# Minibinder variants against a polymerase beta nucleotidyltransferase domain

The target is a bacterial polymerase beta nucleotidyltransferase domain-containing protein.

Target sequence: MSGASWGLSDTVLARVRAILAQEPRVEKAILFGSRAKGTHRAGSDIDVALVGAGLDVDALARLHRRFEESSIPYQVDLCWLAAVDHAALREHIERVGQVLYERTNPAEPSGQESGPCAA

Starting binder sequence: SMLIDFAKKMIERFERRVIEKTPAYIYAVNRSKEVISRMENGEDTPAARAELKSLIEMMMEIVWPSQ

The predicted pose of the binder on its target:
Amino acid sequence: MSGASWGLSDTVLARVRAILAQEPRVEKAILFGSRAKGTHRAGSDIDVALVGAGLDVDALARLHRRFEESSIPYQVDLCWLAAVDHAALREHIERVGQVLYERTNPAEPSGQESGPCAA
Amino acid sequence: SMLIDFAKKMIERFERRVIEKTPAYIYAVNRSKEVISRMENGEDTPAARAELKSLIEMMMEIVWPSQ
Repeated sequence: MSGASWGLSDTVLARVRAILAQEPRVEKAILFGSRAKGTHRAGSDIDVALVGAGLDVDALARLHRRFEESSIPYQVDLCWLAAVDHAALREHIERVGQVLYERTNPAEPSGQESGPCAA
Repeated sequence: SMLIDFAKKMIERFERRVIEKTPAYIYAVNRSKEVISRMENGEDTPAARAELKSLIEMMMEIVWPSQ
């Protein structure tokens, strides 16, 4: 919600979310690492694990470019969870990970209100 | 190119975060630099891009330990 416990201003957090929203294959983004644990320093990186069907290295490269071109004053370090086949990293994200962004695309789950119409 | 830029970012992340320079680390970094150099010298082919993407995936696994 608010990024105060992560050491991120509302302005920075809104910018991060806006950039993530520009990549349609990102369904969810999970903050992990020092900011998620509350052990960060003022200049710590923003460690983000991306979730989404069809994510690939090209999608991460596009996001990296957009973060580099932005006014965000931190390094944003990206991985995508499906590419990382490590139980230990998944356990870390489950333990300390906090959802930073979740897509609410109207053509996707949240915009359809599928209960009355679809069920 | 966006792919080359991201690969360079991953190499820099290796230098910052990897504690032990294992054979896998040395291979991933050295091979990535070689592929990037070829691509920057005009050999930006689908095969080179595919190899660089594979190396980026390898670097992602190595860089993010179980913390």

Every structure and every effect on binding described here is a computational prediction, not a measurement.

## Design 1: asparagine in place of Met60

Asparagine goes in place of Met60, a residue of the binder's third helix that rests against target Leu60, Cys79 and Trp80. The design ranks higher than the start and becomes the baseline.

Asn60 lets go of target Leu60 but keeps the other contacts and hydrogen-bonds to the Trp80 backbone. Binder Ile56 also reaches Trp80. A compact side chain that can pair with this strand's backbone probably suits the site.

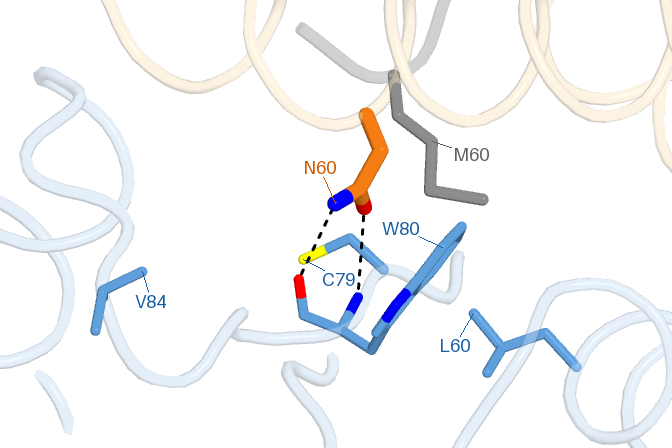
Asparagine (orange) in place of binder Met60 (gray), with target Leu60, Cys79, Trp80 and Val84 in blue. Dashes in these pictures mark polar contacts in a single prediction; the text goes by what most predictions agree on, which may be fewer bonds.

## Design 2: glycine in place of Pro65

At the end of the binder's third helix, glycine goes in place of Pro65, which only grazes target His92. Predicted affinity falls, and the baseline stands.

The pose shifts, and Gly65 makes a backbone hydrogen bond to target His86. Binder Ile56 loses target Trp80, and binder Asn60 loses target Cys79. The new bond may not repay the added flexibility and altered packing.

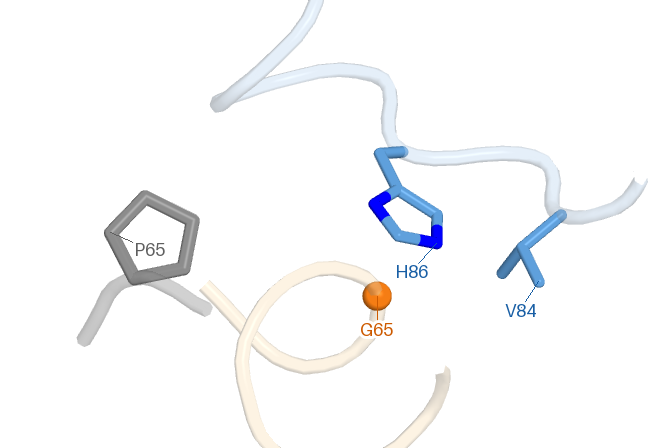
Glycine in place of Pro65 near target Val84 and His86, with the old binder overlaid on the new pose.

## Design 3: tyrosine in place of Asn60

Binder Asn60 touches target Cys79 and Trp80 and bonds to the Trp80 backbone. With tyrosine in its place, the design ranks far lower and is dropped.

Tyr60 touches the same residues but bonds to the backbone of target Leu78 instead. The binder moves, and its Ile56 parts from Trp80, suggesting that the ring is too bulky here.

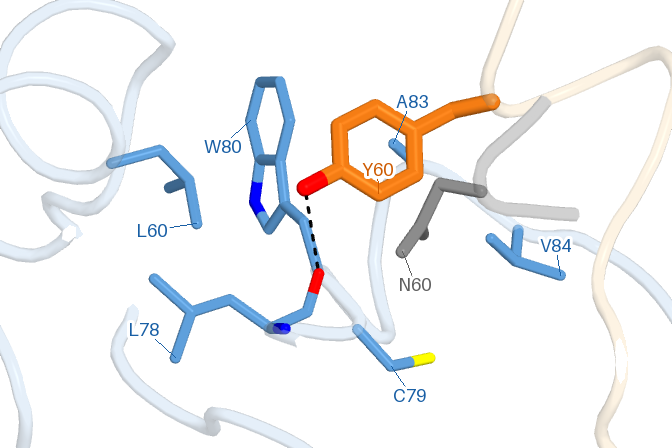
Tyrosine in place of Asn60, beside target Leu60, Leu78, Cys79 and Trp80.

## Design 4: leucine in place of Arg13, glycine in place of Pro65

This design pairs leucine in place of Arg13, in the binder's first helix, with glycine in place of Pro65. Arg13 forms a salt bridge with target Asp77, while Pro65 brushes target His92. Predicted affinity rises, and both mutations enter the baseline.

Leu13 still lies against Asp77, Gly65 makes its backbone bond to target His86, and binder Trp64 gains a hydrogen bond to the target Leu78 backbone. The packing losses of design 2 recur. Since glycine alone ranks lower, leucine appears to make the difference, perhaps by letting Trp64 settle against the strand. It is not tested without the glycine.

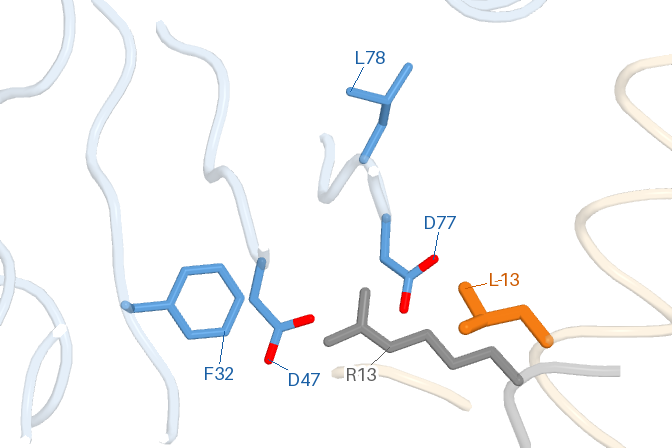
Leucine in place of Arg13, with target Phe32, Asp47, Asp77 and Leu78.

## Design 5: valine in place of Glu57

The mutation is valine in place of Glu57, which leans from the binder's third helix onto target Val57 and Trp80. It ranks higher and is carried forward.

The new valine only skims target Val57, Trp80 and Ala83, so extra contact does not explain the gain. Removing a charge from beside a hydrophobic patch may lower the cost of shedding water.

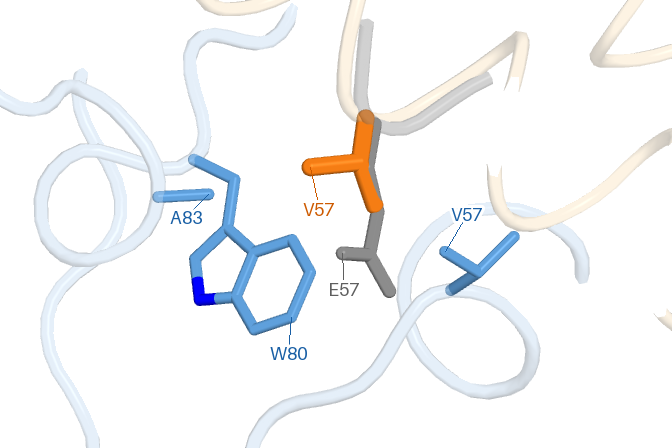
Valine in place of binder Glu57, near target Val57, Trp80 and Ala83.

## Design 6: glutamate in place of Arg17

Glutamate goes in place of Arg17, a first-helix binder residue that forms salt bridges with target Asp45, Asp47 and Asp77. Predicted affinity falls sharply, so arginine stays.

The bridges are gone, and Glu17 holds a negative charge close to Asp45. Attraction to this acidic cluster has probably turned into repulsion.

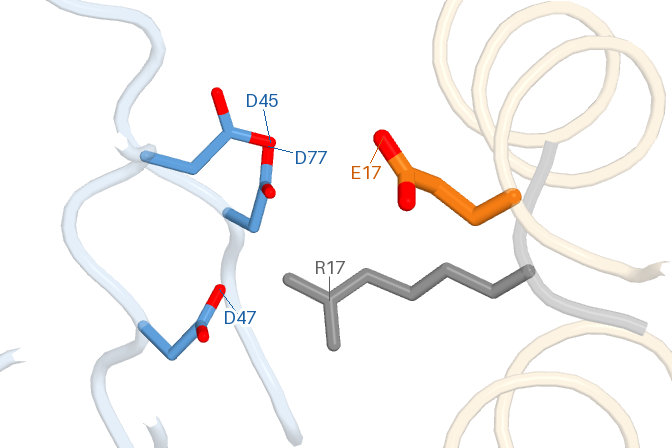
Glutamate in place of Arg17, with target Asp45, Asp47 and Asp77.

## Design 7: asparagine in place of Lys9, aspartate in place of Glu61

The binder takes asparagine in place of Lys9 and aspartate in place of Glu61. In the first helix, Lys9 touches target His64, hydrogen-bonds to Gln75 and pairs with Asp77. In the third, Glu61 lightly meets target Ala83 through His86. The ranking is essentially unchanged, and neither mutation is kept.

Asn9 retains only His64, Asp61 bonds to the backbone of target Asp85, and binder Met2 loses target Ala61. Gains and losses may cancel, but this pair cannot separate them.

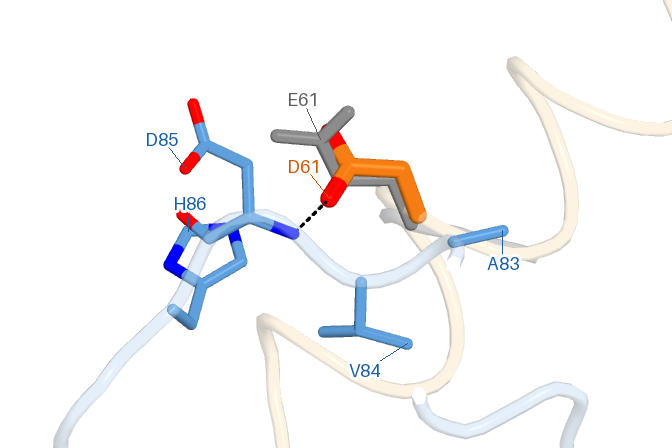
Aspartate in place of Glu61, beside target Ala83, Val84, Asp85 and His86.

## Design 8: arginine in place of Ile56

Ile56, in the binder's third helix, sits against target Val57. Arginine in its place ranks far lower, and the baseline keeps isoleucine.

The variant cannot be placed reliably on the target, so its contacts are unknown. A long, charged side chain plausibly fits poorly against this nonpolar spot.

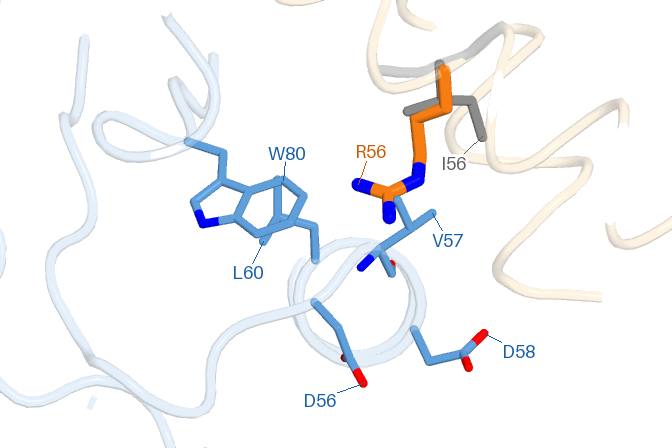
Arginine in place of Ile56, overlaid on the earlier pose near target Asp56, Val57, Asp58, Leu60 and Trp80.

## Design 9: glutamate in place of Ser1

At the binder's N-terminus, glutamate goes in place of Ser1, which has only a glancing contact with target Arg65. Predicted affinity falls, and serine remains.

Glu1 finds no lasting partner on the target despite the nearby positive charge. The contacts offer little explanation for the drop.

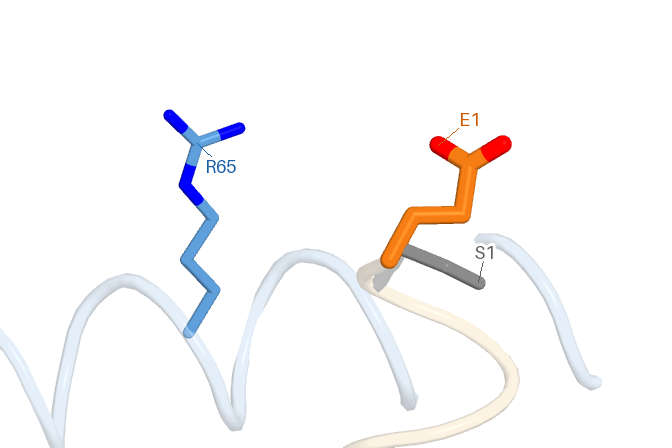
Glutamate in place of Ser1, with target Arg65.

## Design 10: tryptophan in place of Asp5

In the binder's first helix, Asp5 forms a salt bridge with target Arg65. Putting tryptophan in its place gives a design that ranks lower and is set aside.

Trp5 spreads over target His64, Arg65 and Glu68, and binder Phe6 reaches target Val57. Binder Lys9, however, leaves target His64, Gln75 and Asp77 for a salt bridge with Glu68. The added packing seems to be worth less than the polar network it disrupts.

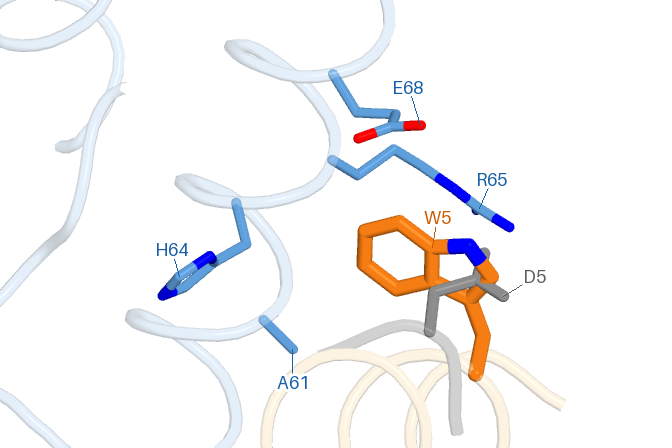
Tryptophan in place of Asp5, with target Ala61, His64, Arg65 and Glu68.

## Design 11: threonine in place of Phe14

Threonine goes in place of Phe14, a first-helix binder residue with no consistent target contact. Predicted affinity rises, making this the baseline.

Thr14 does not engage the target either, so the contacts leave the gain unexplained. An effect on how the binder's own helices pack is possible.

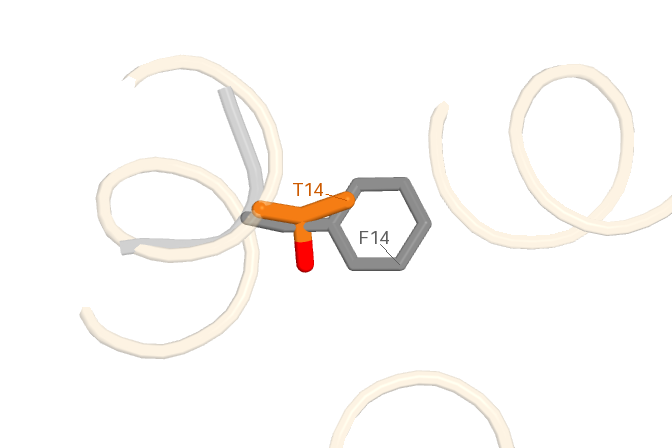
Threonine in place of Phe14, with no target residue near enough to show.

## Design 12: glutamate in place of Met2

Met2 opens the binder's first helix and lies along target Ala61, Arg62 and Arg65. With glutamate in its place, predicted affinity holds about level, and the baseline is unchanged.

Glu2 touches the same residues without forming a salt bridge. Its side-chain carbons may provide much the same surface as methionine.

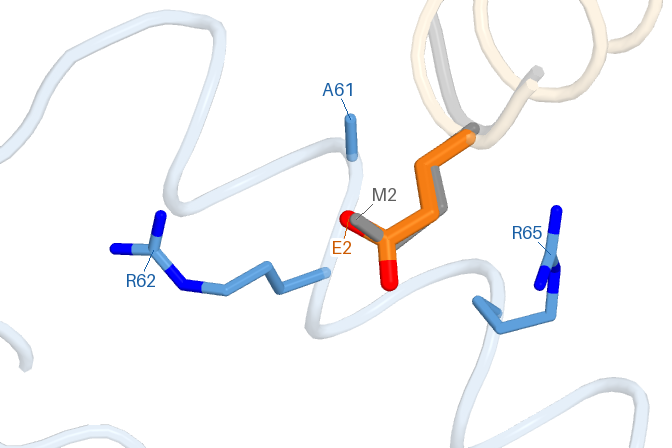
Glutamate in place of Met2, beside target Ala61, Arg62 and Arg65.

## Design 13: arginine in place of Lys9

This design has arginine in place of binder Lys9, the partner of target His64, Gln75 and Asp77. It ranks about the same, so lysine is retained.

Arg9 preserves those interactions and adds packing against Gln75, while binder Glu61 settles onto target Val84 and Asp85. Either positive side chain seems able to do this job.

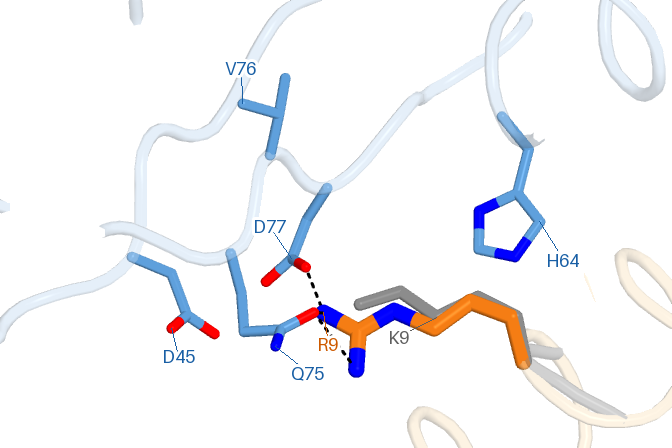
Arginine in place of Lys9, with target His64, Gln75 and Asp77.

## Design 14: proline in place of Met2

Proline goes in place of binder Met2, which contacts target Ala61, Arg62 and Arg65. Predicted affinity hardly moves, and methionine stays.

Pro2 keeps Ala61 and Arg65 but loses Arg62. Proline is often tolerated in a helix's first turn, which may be why it costs so little.

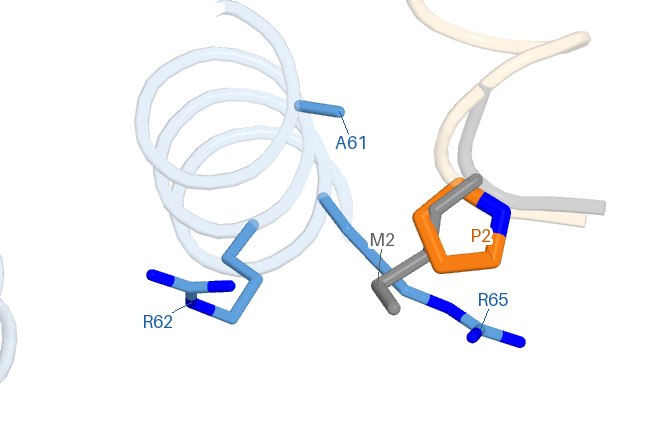
Proline in place of Met2, near target Ala61, Arg62 and Arg65.

## Design 15: arginine in place of Ser1

The mutation is arginine in place of binder Ser1, which just reaches target Arg65. The design ranks lower and is not kept.

Arg1 makes no stable target contact, although binder Glu61 gains one with target Val84. Glutamate also ranks lower here, so repulsion from Arg65 cannot explain both results. The terminus may simply favor a small, neutral residue.

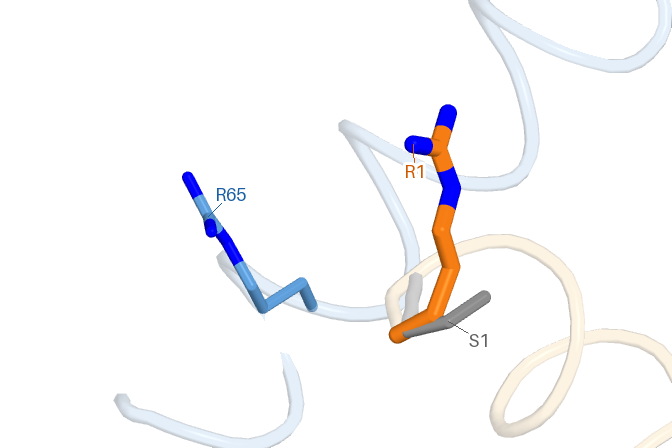
Arginine in place of Ser1, with target Arg65.

## Design 16: lysine in place of Phe6, alanine in place of Leu13

The binder's first helix takes lysine in place of Phe6 and alanine in place of Leu13. Phe6 covers target Leu60, Ala61 and His64, and Leu13 touches target Asp77. Predicted affinity falls steeply, and both mutations are discarded.

No dependable binding arrangement emerges. A charge on a largely hydrophobic surface and lost packing at position 13 could each contribute, but neither mutation is tested alone.

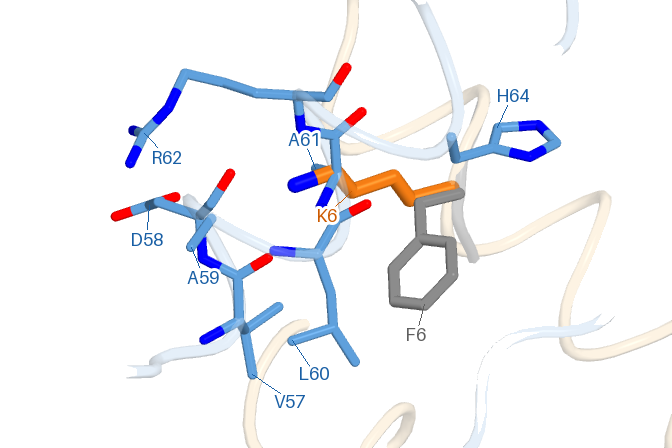
Lysine in place of Phe6, superimposed on the earlier pose near target Val57, Leu60, Ala61 and His64.

## Design 17: asparagine in place of Lys53, leucine in place of Asn60

The binder's third helix takes asparagine in place of Lys53 and leucine in place of Asn60. Lys53 touches target Val57 and forms a salt bridge with Asp58, while Asn60 rests on target Trp80 and bonds to its backbone. The design ranks about level with the baseline, which stands.

Asn53 keeps only target Val57. The leucine trades the hydrogen bond for contact with target Leu60 while still touching Trp80, and binder Trp64 gains target Val84. Nonpolar packing may offset the lost polar interactions, though the individual effects are unresolved.

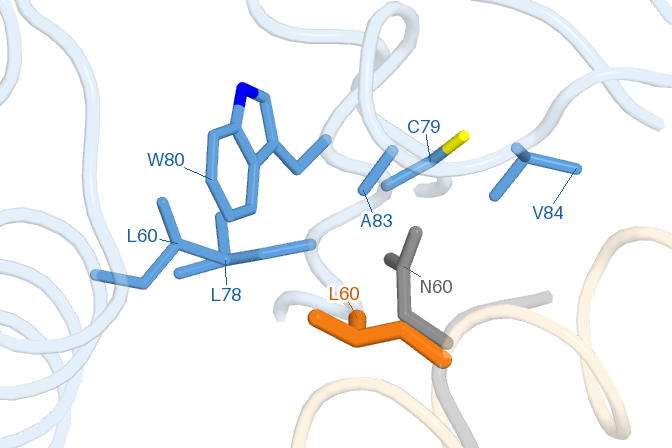
Leucine in place of binder Asn60, among target Leu60, Leu78, Cys79, Trp80 and Val84.

## Design 18: tryptophan in place of Asn60, threonine in place of Gly65

Here the binder has tryptophan in place of Asn60, the partner of target Trp80, and threonine in place of Gly65, which now only grazes target Val84 and His86. The design ranks far lower, and neither mutation is adopted.

Trp60 touches target Leu60 and Trp80 and bonds to the Leu78 backbone, while binder Trp64 loses both its bond and its packing with Leu78. Thr65 rests against His86. Crowding at position 60 would match the tyrosine result, but threonine may share the cost.

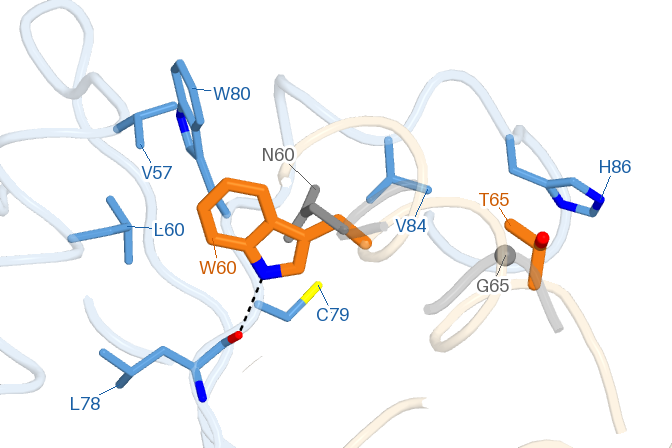
Tryptophan in place of Asn60 and threonine in place of Gly65, with target Leu60, Leu78, Trp80, Val84 and His86.

## The final design and what the target favors

The best design is design 11, which ranks far higher than the start and has a confidently predicted interface. It carries leucine in place of Arg13, threonine in place of Phe14, valine in place of Glu57, asparagine in place of Met60 and glycine in place of Pro65.

Final binder sequence: SMLIDFAKKMIELTERRVIEKTPAYIYAVNRSKEVISRMENGEDTPAARAELKSLIVMMNEIVWGSQ

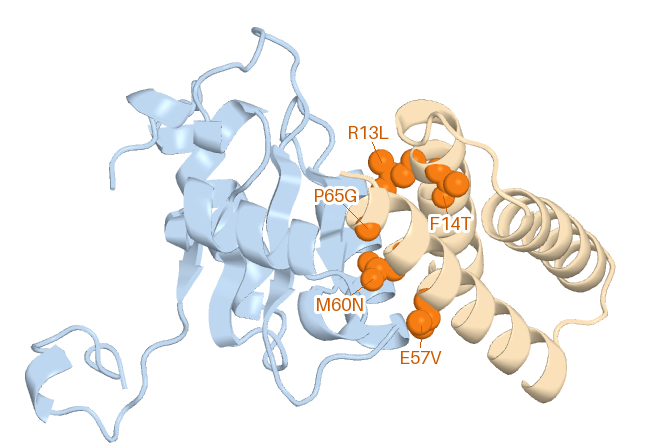
The final complex, with the target pale blue, the binder pale orange and side chains that differ from the start as orange spheres.

The predictions favor positive side chains on the binder's first helix, where Lys9, Arg16 and Arg17 meet the target's acidic cluster of Asp45, Asp47 and Asp77. Arginine serves about equally at position 9, while leucine is preferred to arginine at 13, at least alongside Gly65. Binder Asp5, Lys53 and Glu61 add polar links to target Arg65, Asp58 and His86, respectively.

They also favor hydrophobic residues at binder Phe6 and Ile56, against the target helix bearing Val57, Leu60 and Ala61. Along the target strand, binder position 60 does best with a compact side chain, either asparagine bonding to the Trp80 backbone or possibly leucine. Binder Trp64, never varied here, lies over target Phe32 and that strand and bonds to the Leu78 backbone. Valine at binder position 57 and threonine at 14 are favored with little or no target contact, and position 2 is tolerant.

In the binder, the predictions most strongly disfavor a negative charge at 17, arginine at 56, large aromatic rings at 60, and lysine at 6 combined with alanine at 13. Tryptophan at 5 and long, charged side chains at 1 also lower predicted affinity.